Student: The target is [Ribosomal protein bS18]-alanine N-acetyltransferase from a Pseudomonadota bacterium, possibly just one domain of it.
Target sequence: MREHDIPSVVAIERRCYDFPWSVAVFSDCLCVGYCCWTIFQSSDMAGYGIMTVAAQECHILNICVDLEFRRQGYAGTLLDRLLESAASNCAKTAYLEVRPSNRAALKLYIGAGFTQKSARPRYYPAQNGREDALVLRKQIGRQ
Starting binder design: NEDYAFDRLRPLIALAIGDPDNFEKHAKIAVRAMAEDLKISFETFIELFGEDIEEYKEDYEEVYKKVEKE

The predicted pose of the binder on its target:
């Protein structure tokens, strides 16, 4: 992802989330050196992913695929590329947090070899109170 | 509603605490999103994340003041 990609990223962000990040927030992610990846079908941006790598861990912050490109394997491809980049930056373990109710994301991550490490009780707001976060983990890179 | 809005901020908030050598770097992004994208007050931020950031409230307040001056 480069600065000139951000307008397209924000367009996808607005279709995926009720409260999208702005151009400024994505620009900050690039500026501070987060790993920001985009995926294209030809010249059309299909999605993006953001992660950080520090202290031999990576934390996947977001994977988003535009509505018209969903269910074509782009989310899995983005995840594989993020983990490959994390391993190249000496990460040994990948972490992320996800709502139990987000079944599509759980299927993606479990299918990619993530397992539940823990849960954070009542972490996410929900319509009828609060929902736990599942903390998922995958060993990546060589020991 | 505002509660679902914060799903995007929680990883950044947790990351800042988990990587304290780079606290300001991570926290700045979360605070900017809160203030500029979601247009919520620092007081509302503390109401929503206060338990998660309890030991770091003053540190987040300092970052908020810096972002506000920018």
């Amino acid at each position: 992802m480069r600065e000139h990609d951000i307008p397209s990223v924000v367009a996808i962000e607005r279709r995926c989330y009720d409260f999208p990040w702005s151009v400024a927030v994505f620009s900050d992610c690039l500026c501070v050196g987060y790993c920001c990846w985009t995926i294209f079908q030809s010249s059309d941006m299909a999605g993006y992913g953001i992660m950080t790598v520090a202290a031999q861990e990576c934390h996947i912050l977001n994977i988003c695929v535009d509505l018209e490109f969903r269910r074509q394997g782009y989310a899995g491809t983005l995840l594989d590329r993020l983990l490959e980049s994390a391993a190249s930056n000496c990460a040994k373990t990948a972490y992320l947090e996800v709502r139990p109710s987000n079944r599509a994301a759980l299927k993606l991550y479990i299918g990619a070899g993530f397992t539940q490490k823990s849960a954070r009780p009542r972490y996410y707001p929900a319509q009828n109170g609060r929902e736990d976060a599942l903390v998922l983990r995958k060993q990546i890179g060589r020991q | 509603n505002e509660d679902y809005a914060f799903d995007r901020l929680r990883p950044l908030i947790a990351l800042a605490i988990g990587d304290p050598d780079n606290f300001e770097k991570h926290a700045k992004i979360a605070v900017r999103a809160m203030a500029e994208d979601l247009k919520i007050s620092f007081e509302t931020f503390i109401e929503l994340f206060g338990e998660d950031i309890e030991e770091y409230k003053e540190d987040y307040e300092e970052v908020y003041k810096k972002v506000e001056k920018e």
Every structure and every outcome discussed here is a computer prediction; none was measured in an assay.

Student: Trial 1 starts from that design as the template, meaning the best design so far. In the binder's helix 1 it puts glutamate in place of Asp3, glutamate in place of Tyr4 and valine in place of Leu15; in helix 2, serine in place of Asp37. Asp3 rests on the target's Pro125, Tyr4 on its Arg99, and Leu15 makes only slight contact. Asp37 lies against the target's Trp21 and Ser22, with hydrogen bonds to Ser22. Tighter or looser binding after these mutations?

Tutor: Tighter, by prediction, and by a large margin, so all four enter the template. Glu3 now hydrogen-bonds to the backbone of the target's Gln127, and Glu4 to the backbones of Asp18 and Phe19. Val15 packs against Tyr34, Thr52 and Leu61, while Ser37 keeps Trp21 and a bond to Ser22's backbone. The added polar and greasy contacts probably help, but the gain can't be divided among the four.

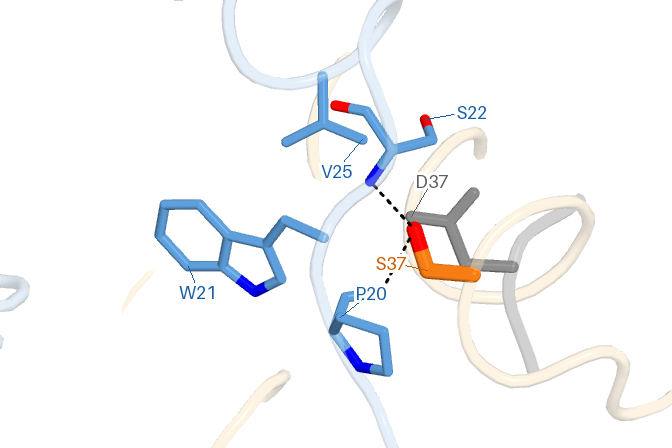
Serine (orange) in place of the binder's Asp37 (gray), near the target's Pro20, Trp21, Ser22 and Val25 (blue). The close-ups each come from a single predicted structure, whose polar contacts are dashed; the discussion ignores those that don't recur across predictions.

Student: Trial 2 puts glycine in place of Asn1, at the binder's loose start, and lysine in place of Arg32 in helix 2. Asn1 only grazes the target's Asp18 and Phe19; Arg32 forms a salt bridge with its Asp28. Is binding to the target diminished in this variant?

Tutor: No; it is predicted to be enhanced, clearly though not hugely, and both mutations are kept. Lys32 holds the same salt bridge, since it is also positively charged, and Gly1 still grazes Phe19. The contacts hardly change, so they don't explain the gain.

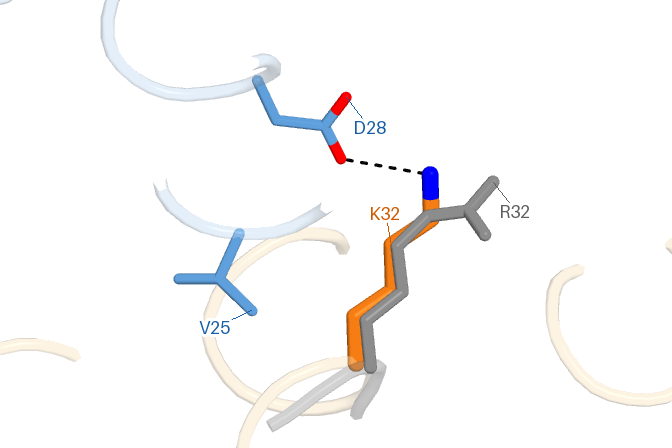
Lysine in place of the binder's Arg32, with the target's Val25 and Asp28.

Student: Trial 3 changes four positions: serine in place of Ala5, alanine in place of Arg8 and valine in place of Pro11, all in helix 1, and threonine in place of Lys25 in helix 2. Ala5 packs on the target's Phe19, Pro11 on Leu61 and Lys25 on Val32. Arg8 pairs with Glu13 and covers Tyr17 and Trp21. Do these mutations favour binding or disfavour it?

Tutor: They disfavour it strongly in the prediction, and the template stays as it was. The variant isn't placed reliably on the target, so there are no new contacts to read. One likely factor is that alanine has neither the charge to pair with Glu13 nor the length to cover the two aromatic residues.

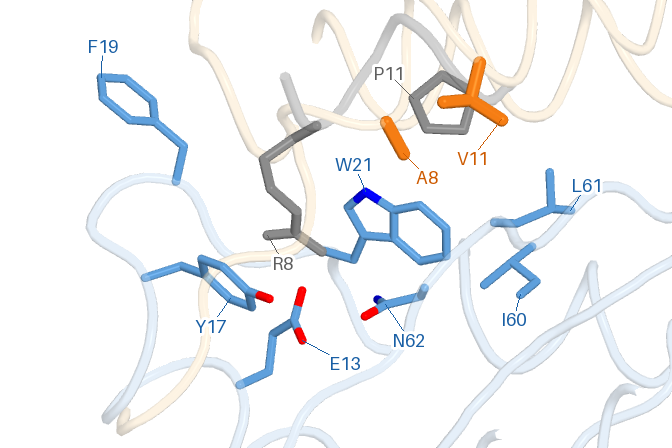
Alanine in place of Arg8 and valine in place of Pro11, laid onto the earlier design's pose, with the target's Glu13, Tyr17, Phe19, Trp21, Ile60, Leu61 and Asn62.

Student: Trial 4 puts tyrosine in place of that same Arg8, and arginine in place of Ser37. Ser37 touches the target's Trp21 and hydrogen-bonds to Ser22. Is the pair harmful or helpful to the complex with the target?

Tutor: Harmful, and severely so by prediction; neither mutation is kept. The binder shifts. Tyr8 moves to the target's Leu61, Asn62 and Glu97 and bonds to Tyr109, while Arg37 takes over the salt bridge with Glu13. Since Glu13 still has a partner, the cost may lie in the shift itself, which breaks Glu3's bond to Gln127's backbone and Glu4's to Asp18's.

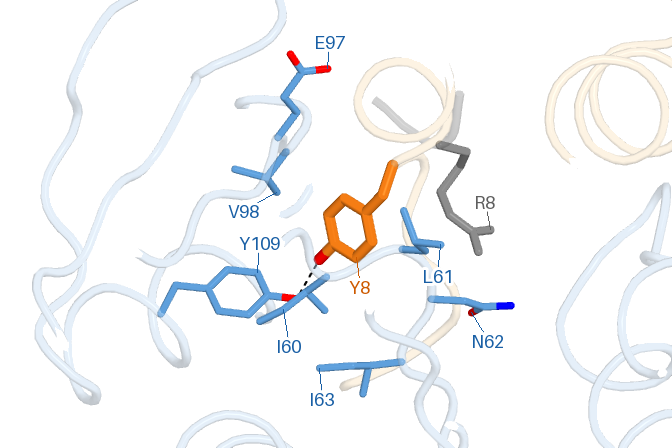
Tyrosine in place of Arg8, with the old binder laid onto the new pose and the target's Ile60, Leu61, Asn62, Ile63, Glu97, Val98 and Tyr109.

Student: Trial 5 puts asparagine in place of Asp7 in helix 1 and threonine in place of Asp52 in helix 3. Asp7 forms a salt bridge with the target's Arg99 and packs on Tyr124. Asp52 pairs with Arg120 and also bonds to Tyr123. With both changed, is binding to the target tightened or loosened?

Tutor: Loosened, by the look of the prediction, and by a lot, so the template stands. Asn7 and Thr52 keep only slight contact with Arg99 and Tyr123. Both replacements are neutral, so two salt bridges go at once, a likely cause. Which loss matters more is unclear.

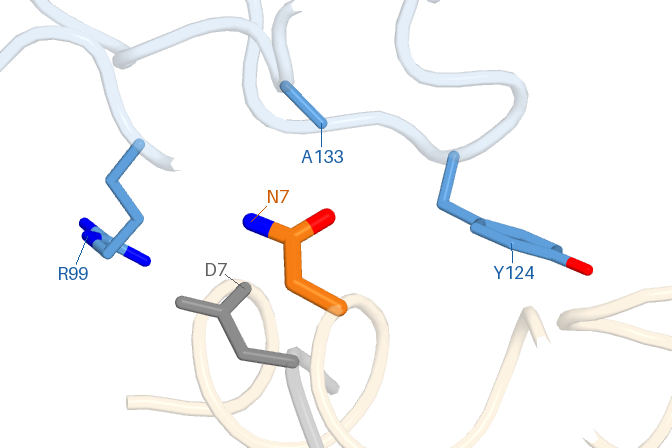
Asparagine in place of Asp7, with the target's Arg99, Tyr124 and Ala133.

Student: Trial 6 has asparagine in place of Asp7 again, now with aspartate in place of Gly1, which merely grazes the target's Phe19. Estimate whether this improves, impairs, or maintains binding.

Tutor: It likely impairs it, again by a large predicted margin, and nothing carries forward. Asn7 does hydrogen-bond to Arg99 this time, and Asp1 touches Phe19 as lightly as glycine did. A neutral partner probably can't replace the salt bridge to Arg99. Asn7 has now failed in two different pairings, which points towards it without isolating it.

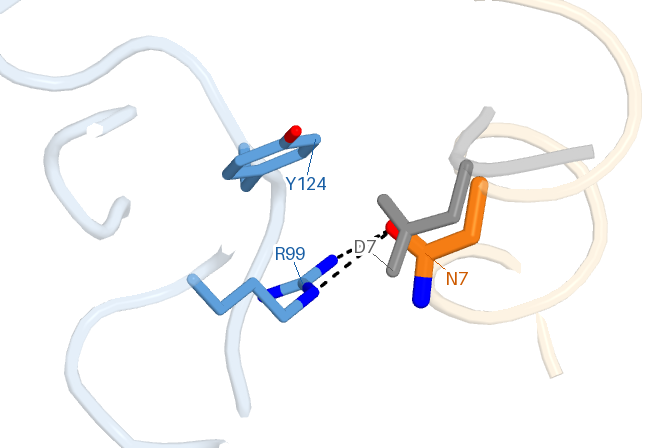
Asparagine in place of Asp7, with the target's Arg99 and Tyr124.

Student: Trial 7 turns to helix 2, with tryptophan in place of His26 and glutamine in place of Glu36. His26 packs on the target's Tyr34 and hydrogen-bonds to it; Glu36 is only lightly in touch with Ser22 and Ala24. Tighter or looser binding after these mutations?

Tutor: Looser, and far looser by prediction; the template is unchanged. Trp26 packs on Val32 and Tyr34 but has no hydrogen bond to Tyr34, and Gln36 has no steady contact. Extra aromatic surface evidently doesn't rescue the variant. Tryptophan's bulk and the lost bond are plausible reasons.

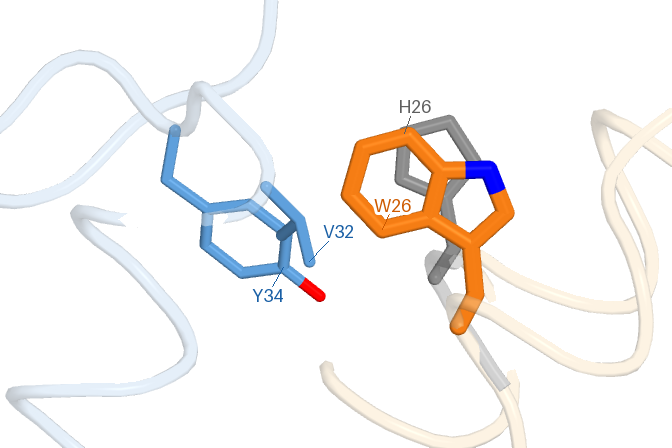
Tryptophan in place of His26, with the target's Val32 and Tyr34.

Student: Trial 8 puts aspartate in place of Glu3, tyrosine in place of Asp7, tyrosine in place of Lys32 and threonine in place of Asp52. Glu3 packs on the target's Ala126 and bonds to Gln127's backbone. The other three form salt bridges, with Arg99, Asp28 and Arg120 in turn. Is binding to the target diminished in this variant?

Tutor: Yes, greatly diminished in the prediction, and the mutations are dropped. No trustworthy placement emerges, so new contacts can't be described. Tyrosine and threonine are uncharged, so all three salt bridges would be lost, probably a heavy price together.

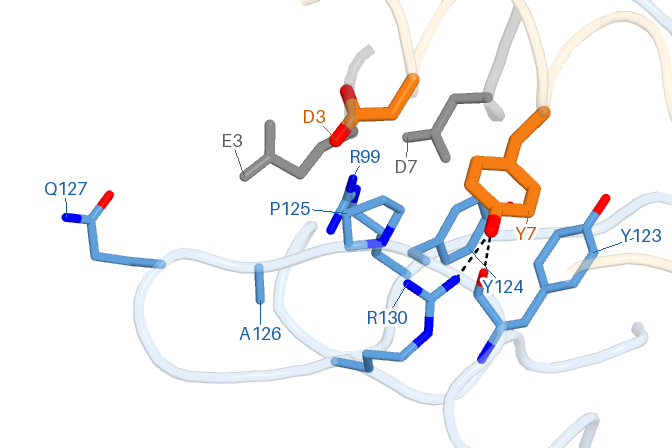
Tyrosine in place of Asp7 and aspartate in place of Glu3, with the target's Arg99, Tyr123, Tyr124, Pro125, Ala126, Gln127 and Arg130.

Student: Trial 9 has serine in place of Ala5, glutamate in place of Lys25 and isoleucine in place of His26. Ala5 lies on the target's Phe19, Lys25 on Val32, and His26 packs on and bonds to Tyr34. Does this set favour binding or disfavour it?

Tutor: It disfavours it, by a wide predicted margin, so the template holds. The binder's position is again too uncertain to read contacts from. Isoleucine's side chain cannot hydrogen-bond to Tyr34, which may contribute, but the three mutations can't be separated.

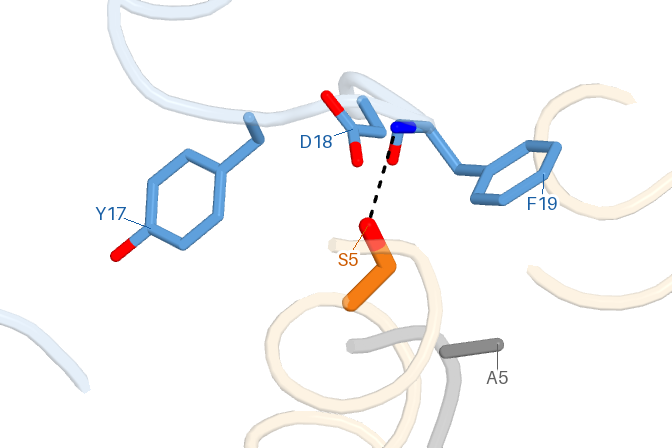
Serine in place of Ala5, with the target's Tyr17, Asp18 and Phe19.

Student: Trial 10 looks gentler: threonine in place of Val15, valine in place of Ile29, aspartate in place of Glu36 and phenylalanine in place of Tyr60. Val15 packs on the target's Thr52, His59 and Leu61. Ile29 sits among Asp28, Cys29, Val32 and Tyr34. Glu36 has slight contact, and Tyr60, in helix 4, has none that lasts. Are these harmful or helpful to the complex with the target?

Tutor: Harmful, plainly but not drastically, in the prediction, and none is adopted. Thr15 gains a hydrogen bond to Thr52 but gives up His59 and Leu61, while Val29 loses Cys29. Positions 36 and 60 contact the target no more than before. Less greasy surface at 15 and 29 is a reasonable suspect.

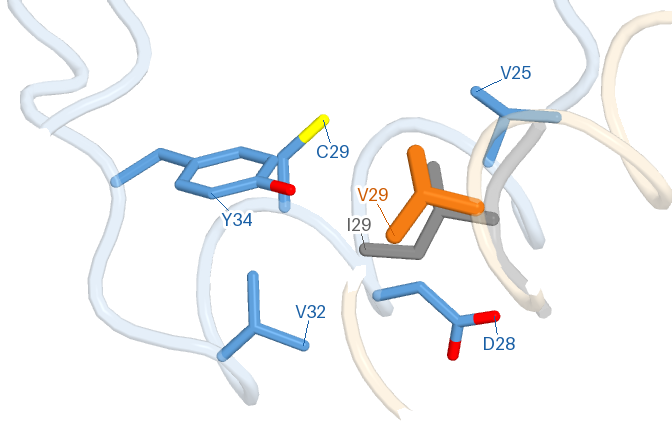
Valine in place of Ile29, with the target's Val25, Asp28, Cys29, Val32 and Tyr34.

Student: Trial 11 puts arginine in place of Phe6, Leu12 and His26, and asparagine in place of Leu38. Phe6 packs on the target's Tyr123, Tyr124 and Pro125, Leu12 on Trp21, His26 on Tyr34 and Leu38 on Phe19. With these, is binding to the target tightened or loosened?

Tutor: Loosened, by the look of the prediction, and severely; the template remains. The variant has no dependable pose. Three greasy side chains that faced mostly aromatic residues have become charged or polar, which probably costs much of the packing.

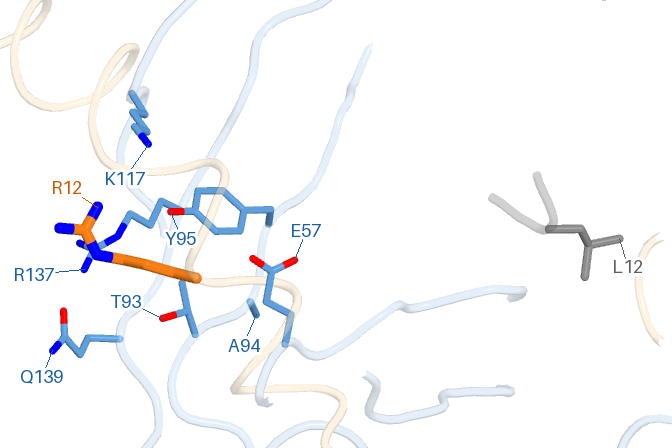
Arginine in place of Leu12, laid onto the earlier design's pose, with the target's Glu57, Thr93, Ala94, Tyr95, Lys117, Arg137 and Gln139.

Student: Trial 12 puts glutamine in place of Glu3 and proline in place of Arg8. Glu3 holds Gln127's backbone on the target; Arg8 pairs with Glu13 and packs on Tyr17 and Trp21. Estimate whether this improves, impairs, or maintains binding.

Tutor: It likely impairs it, and badly, so neither mutation is kept. The binder is modelled in a different pose, with Gln3 just brushing the target's Arg71 and Pro8 just brushing Tyr123. Proline has no charge to offer Glu13 and tends to disrupt helices, so it is a likely contributor.

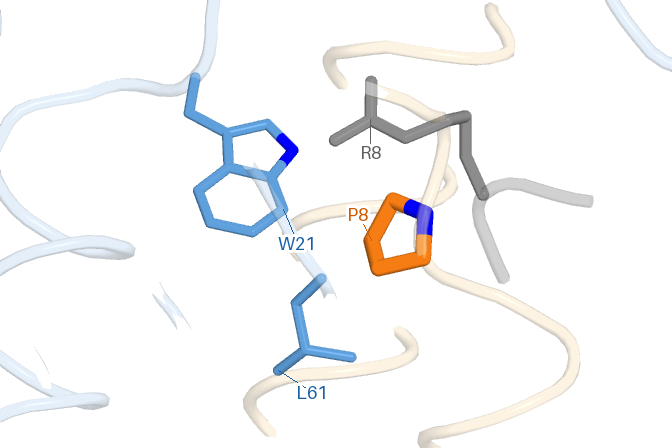
Proline in place of Arg8, with the old binder laid onto the new pose and the target's Trp21 and Leu61.

Student: Trial 13 puts tyrosine in place of Phe6, phenylalanine in place of Arg8, threonine in place of Val15 and glutamine in place of Glu36. Phe6 packs on the target's Tyr123, Tyr124 and Pro125, Val15 on Thr52, His59 and Leu61. Arg8 has its salt bridge with Glu13, and Glu36 is marginal. Tighter or looser binding after these?

Tutor: Looser, by a large predicted margin, and the template stays. Phe8 still packs on Tyr17 and Trp21, and reaches Asn62, but leaves Glu13 without its salt bridge. Tyr6 loses steady contact, Thr15 keeps only Thr52, and Gln36 stays marginal. Packing at position 8 without the positive charge is probably not enough.

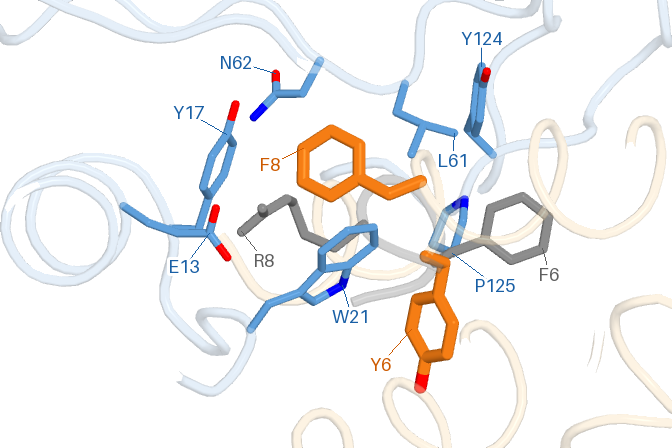
Phenylalanine in place of Arg8 and tyrosine in place of Phe6, with the target's Glu13, Tyr17, Trp21, Leu61, Asn62, Tyr124 and Pro125.

Student: Trial 14 stays in helix 1, with serine in place of Glu4, valine in place of Ala5, alanine in place of Asp7 and isoleucine in place of Leu12. Glu4 bonds to the backbones of the target's Asp18 and Phe19, Ala5 packs on Phe19, Asp7 pairs with Arg99, and Leu12 packs on Trp21. Is binding to the target diminished in this variant?

Tutor: Yes, strongly diminished by prediction, and nothing is carried forward. Ser4 keeps only Tyr17, and Ala7 touches Tyr124 without pairing with Arg99. Val5 still meets Phe19, and Ile12 meets Trp21 and Leu61. The polar and charged losses at 4 and 7 look more telling than the greasy swaps, though that remains an inference.

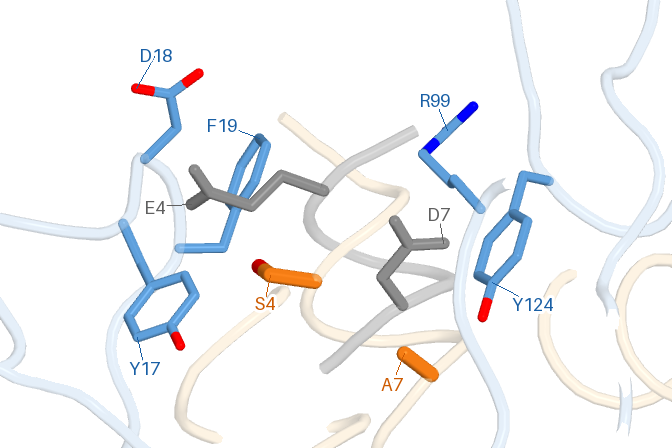
Serine in place of Glu4 and alanine in place of Asp7, with the target's Tyr17, Asp18, Phe19, Arg99 and Tyr124.

Student: Trial 15 puts tryptophan in place of Glu2, glutamine in place of Glu3 and methionine in place of Asp7. Glu2 only skims the target's Pro125, Glu3 holds Gln127's backbone, and Asp7 pairs with Arg99. Does this favour binding or disfavour it?

Tutor: It disfavours it in the prediction, plainly but less than many variants so far, and the template is kept. Trp2 packs on Phe19, Gln3 bonds to Glu131's backbone, and Met7 packs on Glu97, Val98, Arg99 and Ala133. Those new contacts may soften the damage, but methionine cannot answer Arg99's charge.

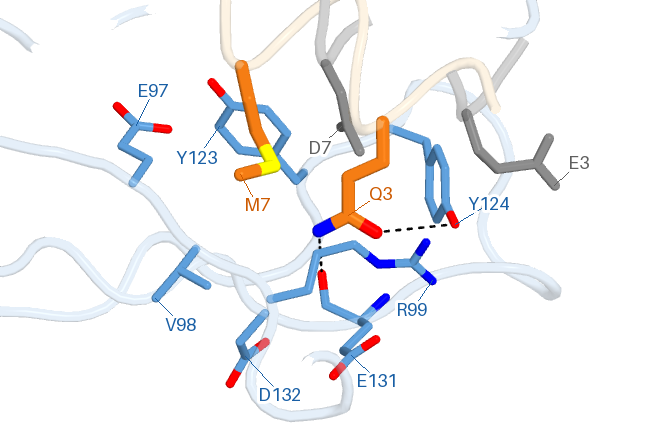
Glutamine in place of Glu3 and methionine in place of Asp7, with the target's Glu97, Val98, Arg99, Tyr123, Tyr124, Glu131 and Asp132.

Student: Trial 16 has methionine in place of Glu3, tyrosine in place of Pro11 and alanine in place of Ile29. Glu3 bonds to Gln127's backbone on the target, Pro11 packs on Leu61, and Ile29 fits among Asp28, Cys29, Val32 and Tyr34. Harmful or helpful to the complex?

Tutor: Harmful, to a large degree by prediction; the template doesn't change. No reliable pose is found. Alanine is much smaller than isoleucine and would leave much of that packing unfilled, one probable reason among three mutations.

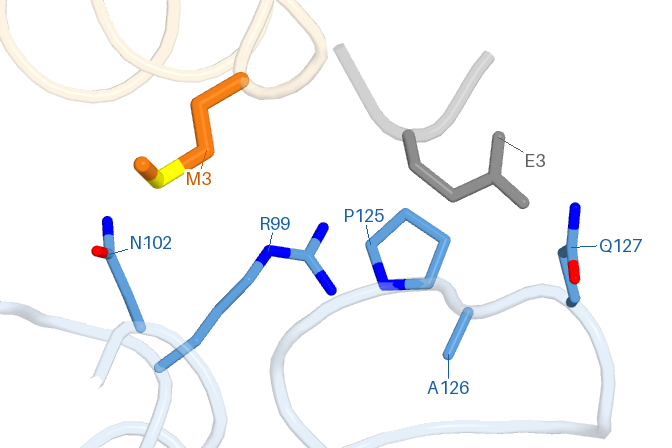
Methionine in place of Glu3, laid onto the earlier design's pose, with the target's Arg99, Asn102, Pro125, Ala126 and Gln127.

Student: Trial 17 puts methionine in place of Arg10, lysine in place of Pro11 and asparagine in place of Asp52. Arg10 pairs with the target's Glu97 and bonds to Tyr123, but sits near the like charge of Arg120. Pro11 packs on Leu61; Asp52 pairs with Arg120 and bonds to Tyr123. Is binding to the target tightened or loosened?

Tutor: Tightened, by the look of the prediction, by a clear margin, and all three join the template. Met10 packs on Tyr123, Tyr124 and Pro125. Lys11 keeps Leu61 and bonds to Glu97's backbone, and Asn52 bonds to Tyr123's backbone and to Arg130. A greasy side chain probably suits that aromatic patch, though the three mutations share the credit.

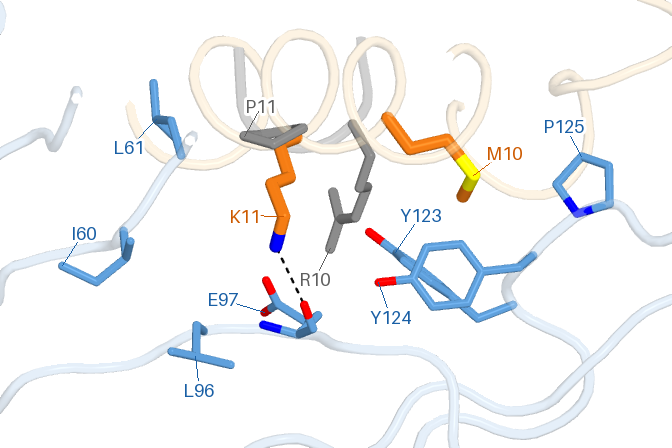
Methionine in place of Arg10 and lysine in place of Pro11, with the target's Ile60, Leu61, Leu96, Glu97, Tyr123, Tyr124 and Pro125.

Student: Trial 18 puts aspartate in place of Glu3, arginine in place of Met10, leucine in place of Val15 and glutamate in place of His26. Glu3 now pairs with the target's Arg99 as well as holding Gln127's backbone. Met10 packs on Tyr123, Tyr124 and Pro125, Val15 on Tyr34, Thr52 and Leu61, and His26 on Tyr34. Estimate whether this improves, impairs, or maintains binding.

Tutor: It likely impairs it, by a large margin, so the template survives. The binder shifts: positions 3, 15 and 26 lose steady contact, and Arg10 barely meets Tyr123. The starting design already had Asp3, Arg10 and Leu15, so glutamate at 26 is the newcomer and a natural suspect, though not an isolated one.

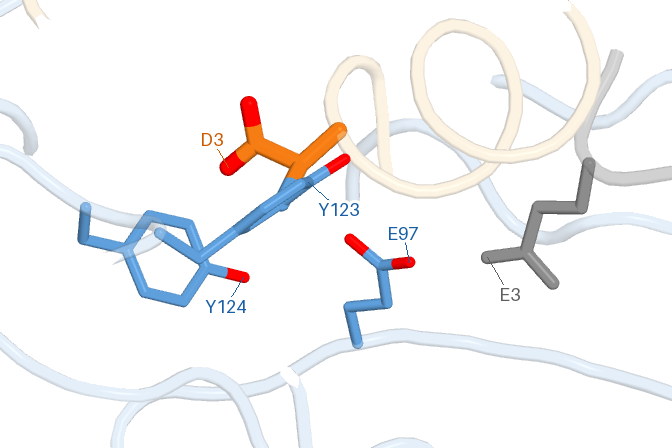
Aspartate in place of Glu3, with the old binder laid onto the new pose and the target's Glu97, Tyr123 and Tyr124.

Student: Which design is the overall best, then?

Tutor: The one from trial 17, predicted to bind far better than the starting design, with a confidently modelled interface.
Final binder design: GEEEAFDRLMKLIAVAIGDPDNFEKHAKIAVKAMAESLKISFETFIELFGENIEEYKEDYEEVYKKVEKE

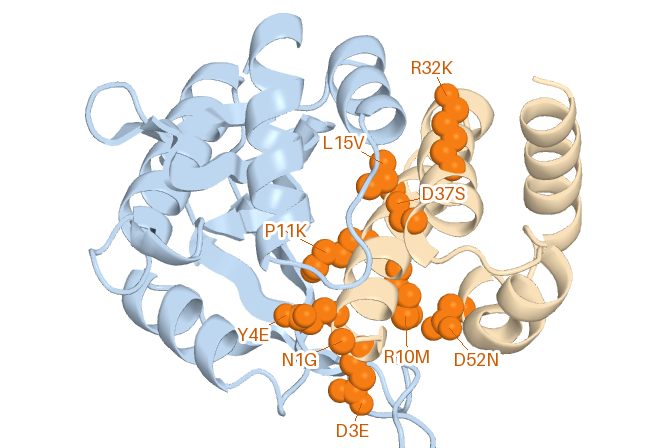
The whole final complex, target in pale blue and binder in pale orange, with the side chains that differ from the start as orange spheres.

Student: What does this target want from a binder?

Tutor: The predictions favor a helix 1 that mixes charge with grease. Position 7 wants aspartate for the target's Arg99: asparagine, tyrosine, alanine and methionine all appear in weaker variants. Position 8 wants arginine, which pairs with Glu13 while covering Tyr17 and Trp21; alanine, tyrosine, proline and phenylalanine all accompany large losses. Glutamates at 3 and 4 suit the exposed backbone around Gln127 and Asp18 to Phe19. Greasy side chains belong at 6, 10 and 12, facing Tyr123 to Pro125 and Trp21, with small alanine at 5 against Phe19 and valine at 15.

Student: And helices 2 and 3?

Tutor: In helix 2, keep histidine at 26 for Tyr34, isoleucine at 29 for the pocket around Cys29 and Val32, a positive charge at 32 for Asp28, and leucine at 38 for Phe19. In helix 3, position 52 tolerates aspartate or asparagine, while threonine appears only in weaker variants. Avoid neutralising the charge pairs at 7 and 8, putting charge at 26, or trimming 29. Hold these as leanings, because every trial changed at least two positions and no single mutation was tested alone.